# Fitting a nanobody to an acidic helix of ribonuclease Z

The site on ribonuclease Z from Flavobacteriia poses a mixed chemical problem. One helix interleaves carboxylates with hydrophobic side chains, flanked by largely polar loops. A binder has to cover the greasy patches without stripping water from charges it cannot pair.

The target sequence, possibly a single domain, is: MIIEKTDIATVIRNEKLSILDFFSNFSKNYAKFKNENLILDFSKSKGVDKENILLFLPIVKQHKNNGRSIVIILNEIEADNFPDEIIVVPTLVEGIDIIEMENIERDLGF

The starting nanobody is: QVQLVESGGGLVQAGGSLRLSCAASGRTFSSYVMAWFRQAPGKEREFVAAVTLLGRTKYADSVKGRFTISRDNAKNTVFLQMNSLKPEDTAVYYCAAFSLRSGGTTLESVDYWGQGTQVTVSS

The predicted pose of the binder on its target:
């Protein structure tokens, strides 16, 4: 896992792990990230399918309940293939754009 | 530093329309969420609308369907089209810019404010 902290979010990139291995490592270390906005970047990941992404649903629900954003970057699968809680966008710029709006909504009490 | 200058305010009769503009100048306009707020006499400043860099929008319930926020990133300008104006829309309207922040729950979420433009809607 490659970790980059930015002003808006912590970006966690997968380049070389299987999604299962990434999920195991991320889950083991989740407590470190629970209070941050997160971008999980799978743009360089191979063999990612819907079932792989659905593994994240419990953590996504937990993270949203903590009042923080979590967005997945994946350019091969349409966002409407997932439960509403899971936000998948094709690019980092789209992910940042979503998190910026969610930050505003939280600040303003929406 | 970002400077925000509003224009387009004025006096209008109920049911009328106005278009507000906010010209932004400074280093990095394209990185900000842009918004409009308003403040009526004796009231707290309230959110009206916001637009992200890629055009995602959010509106206060009181203006949804009547007001439209948009932006022109090439001209560093954000707009508020106000239709079907009501006397309760009377306020000073402020352009606002938000910087990137992680988990903003503070009162300081707006980094830059304009000077404001008066909108008065007569009955």
């Amino acid at each position: 896992m490659i970790i980059e902290k930015t002003d808006i979010a912590t970006v966690i990139r997968n380049e070389k792990l299987s999604i299962l291995d990434f999920f195991s490592n991320f889950s083991k270390n989740y407590a470190k990230f629970k209070n941050e906005n997160l971008i999980l970047d799978f743009s360089k990941s191979k063999g990612v399918d819907k079932e792989n992404i659905l593994l994240f649903l419990p953590i996504v629900k937990q993270h949203k309940n903590n009042g923080r954003s979590i967005v997945i970057i994946l350019n091969e699968i349409e966002a409407d293939n997932f439960p509403d809680e899971i936000i998948v966008v094709p690019t980092l710029v789209e992910g940042i754009d979503i998190i910026e709006m969610e930050n505003i909504e939280r600040d303003l009490g929406f | 530093q970002v400077q925000l200058v509003e224009s387009g305010g004025g006096l209008v009769q109920a049911g009328g329309s106005l278009r507000l503009s906010c010209a932004a100048s400074g280093r990095t306009f394209s990185s900000y969420v842009m918004a409009w707020f308003r403040q009526a006499p004796g009231k707290e400043r309230e959110f009206v609308a916001a637009v992200t860099l890629l055009g995602r929008t959010k509106y206060a319930d009181s203006v949804k369907g009547r007001f439209t926020i948009s932006r022109d990133n090439a001209k560093n300008t954000v707009f508020l089209q106000m239709n079907s104006l009501k006397p309760e829309d009377t306020a000073v309207y402020y352009c606002a810019a938000f910087s990137l922040r992680s988990g903003g729950t503070t009162l300081e979420s707006v980094d830059y404010w304009g000077q404001g433009t008066q909108v008065t809607v007569s009955s």

Residues are numbered sequentially along each chain, not by an antibody scheme. All structures and outcomes here are computed, and none is an assay result. Each candidate is made from, and compared with, the best design so far.

## The helix and its flanking loops

L53G, in the binder's CDR2, is predicted to be damaging. L53 hydrogen-bonds through its backbone to target D97, and the mutant cannot be placed reliably. Glycine could make the same bond, so added loop flexibility may be the cost.

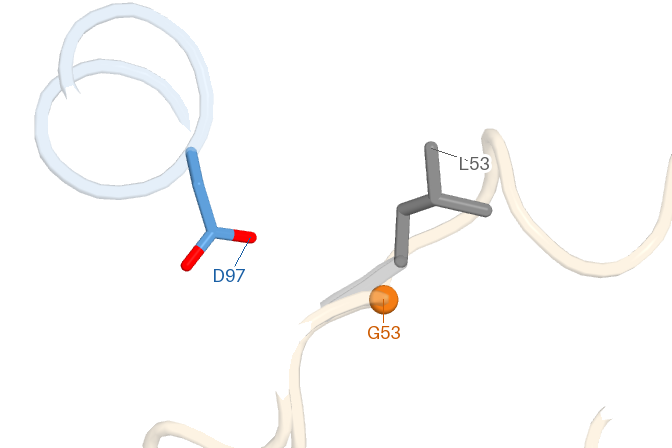
L53G beside target D97, with the old side chain gray, the new one orange and target residues blue. The close-ups each come from a single predicted structure, whose polar contacts are dashed; only those that persist from model to model count as bonds in the text.

With G103R in CDR3, predicted binding is weaker. The glycine just grazes target N37, R68 and N103, and the arginine version finds no dependable pose. A long cation may be crowded here or repelled by R68.

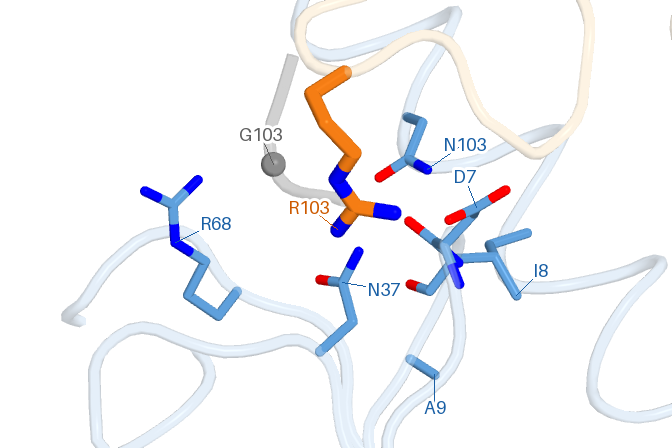
G103R laid onto the earlier pose, near target N37, R68 and N103.

V33K+S109Y is predicted to be harmful. Binder V33 rests against target E100 and I104, while S109 only brushes D107; the mutant's placement is uncertain. Lysine may suit the hydrophobic I104 poorly, but the two effects cannot be separated.

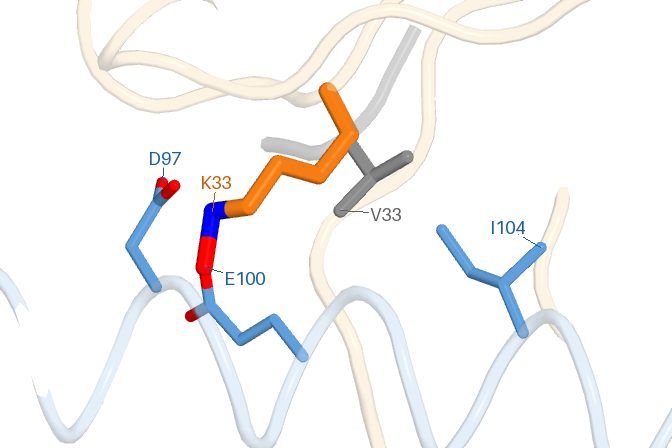
V33K among target D97, E100 and I104.

## CDR3 and its CDR1 neighbours

R101L+S109Q leaves predicted binding essentially unchanged. Position 101 trades a backbone hydrogen bond to target N103 for a faint touch on D7, and Q109 has no steady partner. Binder T106 gains a backbone bond to target D107, while binder S102 leaves target I8. These shifts may cancel, and the pair is not kept.

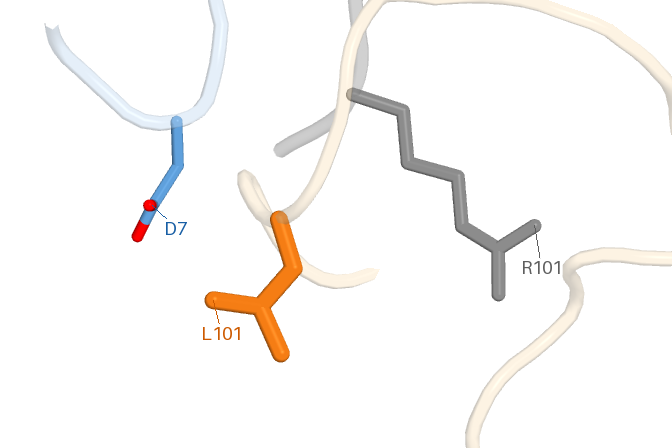
R101L near target D7, with the old binder laid onto the new pose.

Predicted binding is far weaker with F98G. The binder's phenylalanine lies against target I104, and the mutant has no reliable pose. Glycine both removes that contact and frees the base of CDR3, and either could matter.

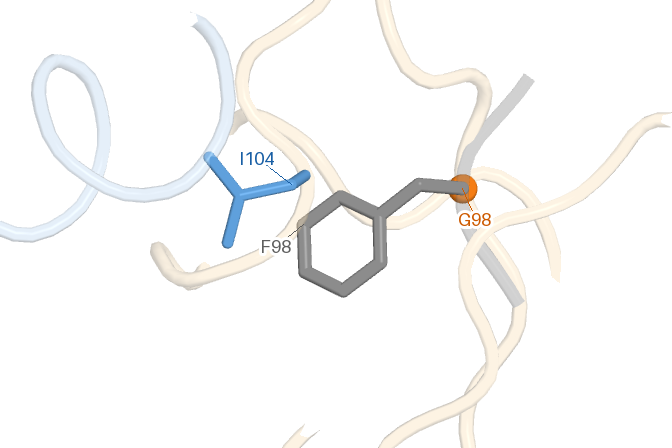
F98G laid onto the earlier pose, beside target I104.

S31K+R101W is predicted to be severely damaging. Binder S31 skims target E100 and R101 bonds through its backbone to N103; afterwards, placement is unreliable. Since R101L was tolerated in its pair, the new bulk or charge seems a likelier cause than losing arginine.

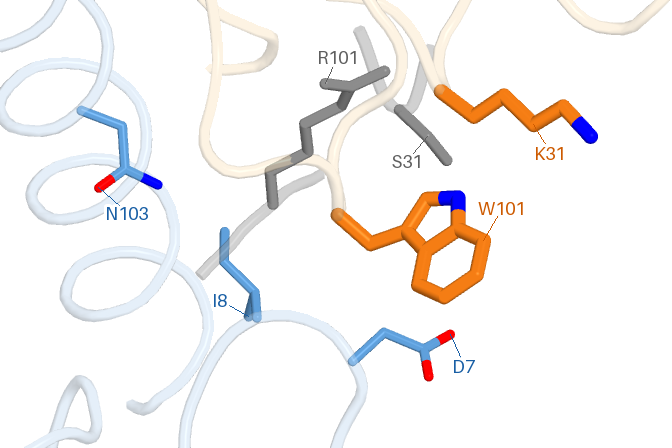
S31K+R101W, with target D7, I8 and N103.

S31Y+T106P is predicted to be tolerated, with no clear gain. Y31 remains at the fringe of target E100, while P106 sits more snugly against D107 than threonine does. The starting nanobody remains the best design so far.

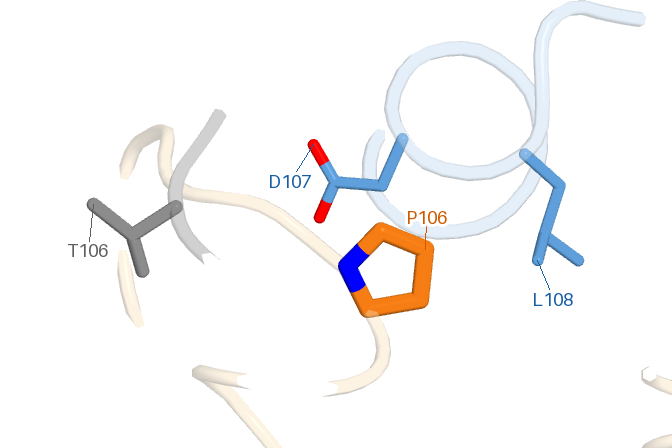
T106P near target D107 and L108, with the old binder laid onto the new pose.

## CDR3 and the loops at target D7 and N37

With S102E, predicted binding is stronger. Glutamate preserves serine's backbone-to-backbone hydrogen bond with target D7 and its contact with I8. It also reaches E36 and N37, hydrogen-bonding to the N37 backbone. That added reach plausibly outweighs bringing an acid to an acidic surface, and the mutation is carried forward.

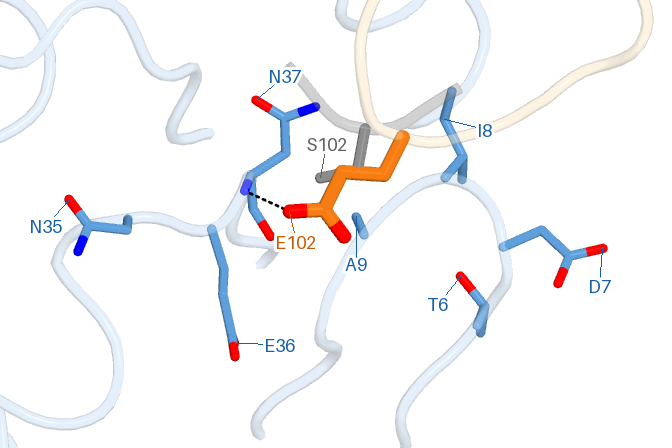
S102E with target D7, I8, E36 and N37.

E102R+T106H reduces predicted binding. It replaces the glutamate that reaches target N37 and a threonine now resting on D107, and no convincing pose results. Arginine cannot accept hydrogen bonds as glutamate does, though the histidine may share the blame.

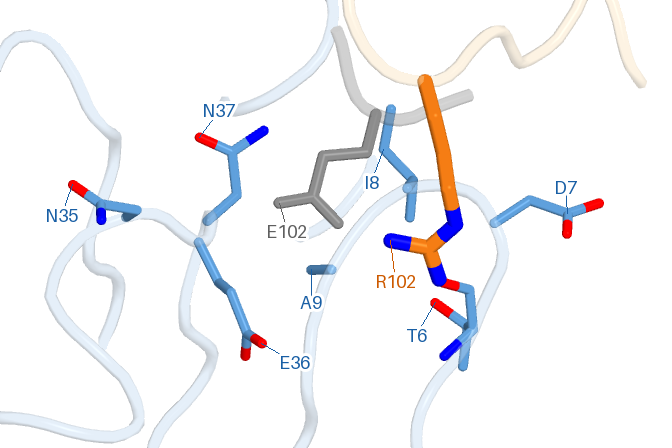
E102R laid onto the earlier pose, near target D7, I8, E36 and N37.

F98P+S99R is predicted to be advantageous and joins the best design so far. Neither position holds a steady target contact before or after, as F98 has already drifted from I104. Instead the pose shifts. Binder G103 gains backbone bonds to target D7 and N37, and binder R56 meets M101. Meanwhile binder F47 leaves target F110, and E102 lets go of E36 and N37. Proline may restrain CDR3 where glycine loosened it, or arginine may complement the target's negative charge; neither is tested alone.

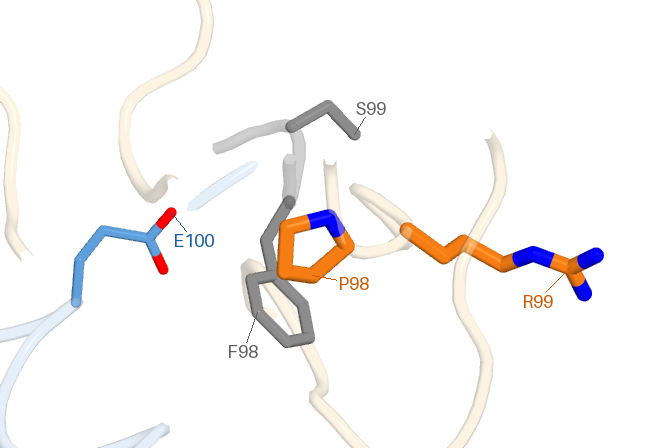
F98P+S99R, with target E100.

## CDR2 at the start of the helix, and the CDR3 tip

L54P is predicted to be very harmful. Binder L54 lies across target V93, E94 and D97 and bonds to D97 through its backbone. The mutant cannot be placed with confidence. Proline lacks the amide hydrogen that a carboxylate needs, which may explain the loss.

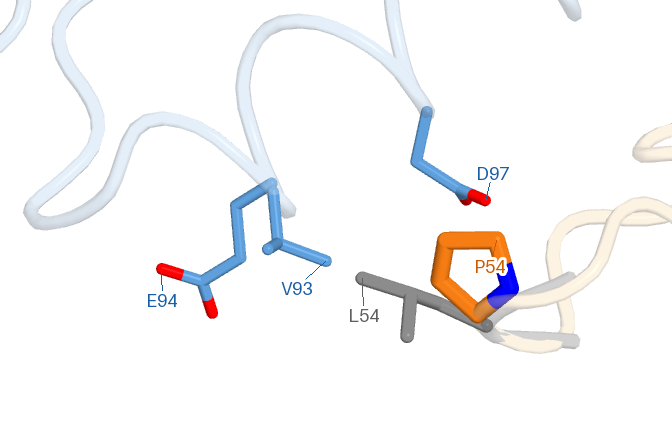
L54P laid onto the earlier pose, beside target V93, E94 and D97.

Predicted binding is weaker for Y32F+L54I. Binder Y32 now nestles against target I8, I96 and E100, whereas phenylalanine merely brushes E100. I54 keeps E94 and the D97 bond but misses V93, and binder R56 loses M101. Both conservative swaps shed contacts, so either could be responsible.

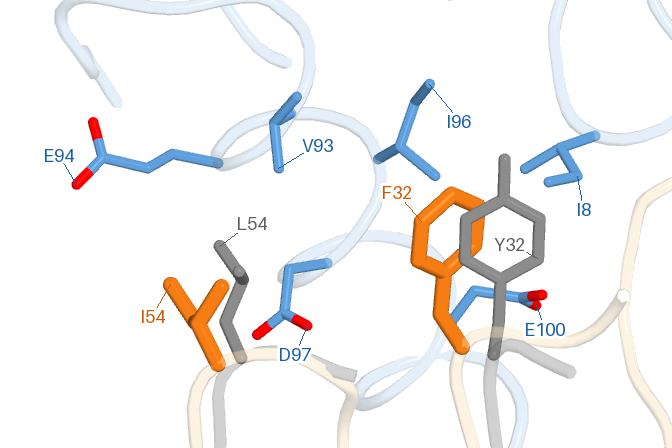
Y32F+L54I, with target I8, V93, E94, I96, D97 and E100.

E102L sharply reduces predicted binding and leaves no trustworthy pose. In the shifted complex, E102 only grazes target D7, so its contacts do not explain the drop. Perhaps this exposed position favors a polar residue.

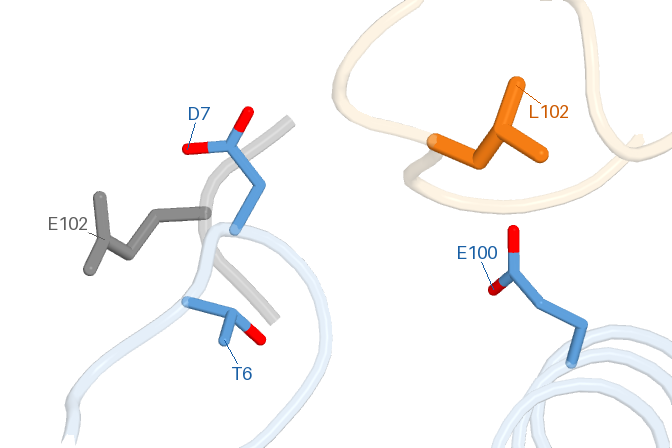
E102L laid onto the earlier pose, near target T6, D7 and E100.

L54R+E102S is predicted to be highly damaging, and its pose is uncertain. It removes leucine's fit against target V93, E94 and D97, and restores the original serine at a position with little contact. Arginine is the likelier culprit, though serine is not tested alone in this background.

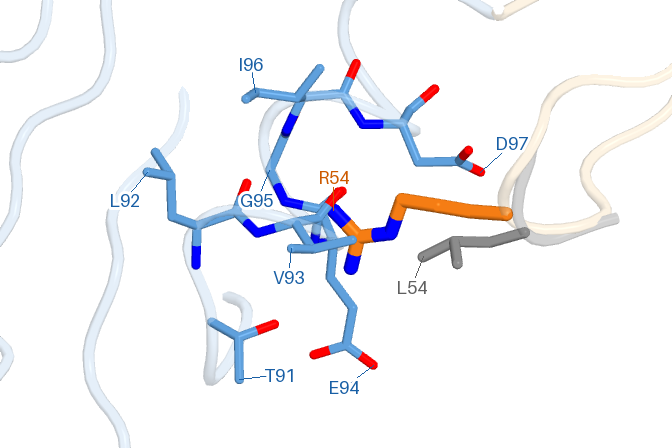
L54R laid onto the earlier pose, near target V93, E94 and D97.

With L54K alone, predicted binding is far weaker. Leucine's contacts again give way to an unreliable placement, although target E94 and D97 look like inviting partners for lysine. Across the variants at 54, leucine's shape and hydrophobicity appear to matter more than opposite charge.

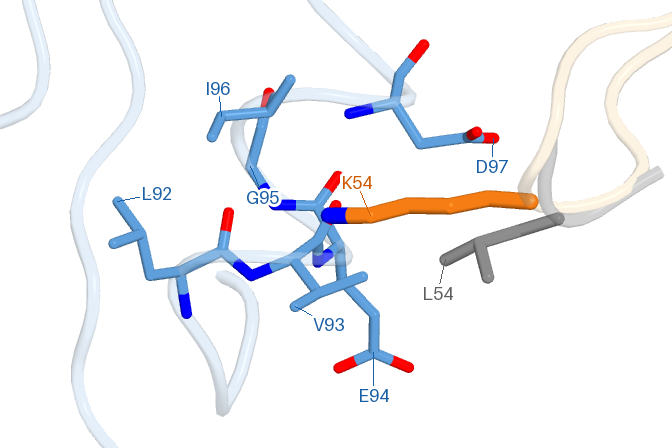
L54K laid onto the earlier pose, near target V93, E94 and D97.

T57S is predicted to be helpful and is kept. Threonine and serine both make only glancing contact with target M101, so the contacts offer no explanation. Dropping a methyl group might let CDR2 settle more easily.

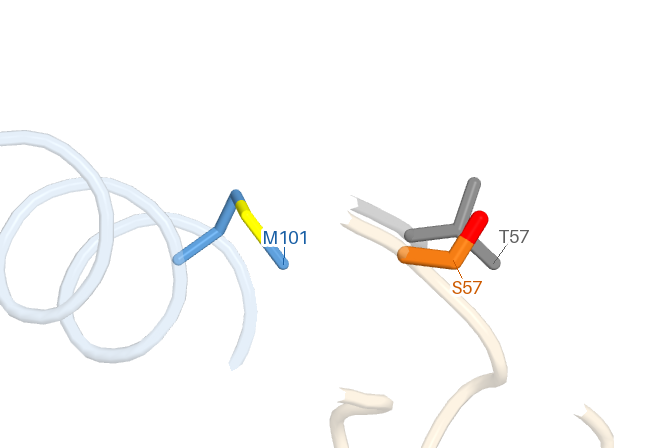
T57S beside target M101.

## The whole interface

The best design overall carries T57S+F98P+S99R+S102E. Its predicted binding is far stronger than at the start, and its interface is modelled with confidence.

Its sequence is: QVQLVESGGGLVQAGGSLRLSCAASGRTFSSYVMAWFRQAPGKEREFVAAVTLLGRSKYADSVKGRFTISRDNAKNTVFLQMNSLKPEDTAVYYCAAPRLREGGTTLESVDYWGQGTQVTVSS

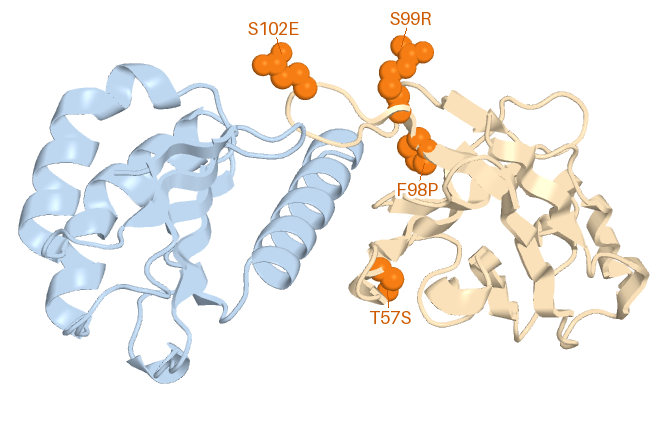
The final complex, with the target pale blue, the binder pale orange and the side chains that differ from the start as orange spheres.

## What this target wants from a binder

The predictions favor a CDR2 organized around target D97. Binder T52 offers it a hydroxyl, L53 and L54 offer backbone hydrogen bonds, and R56 forms a salt bridge. Binder K58 pairs with target E105, and both long cations also lie against M101.

Hydrophobic patches are best met with fitted side chains: binder L54 on target V93, Y32 on I8 and I96, V33 and L107 on I104, and F47 and L107 on L108.

In CDR3, the predictions favor glycines at 103 and 104, whose backbones bond to target D7, and threonines at 105 and 106, which bond to E100 and D107. They also favor glutamate at 102, the P98 and R99 pair, and CDR2's serine at 57, although none makes a substantial final contact.

They argue against glycine at 53 or 98, proline or a cation at 54, leucine at 102 and arginine at 103. Above all, they discourage adding positive charge simply because the target is acidic: the modelled salt bridges come from particular positions and do not substitute for fit.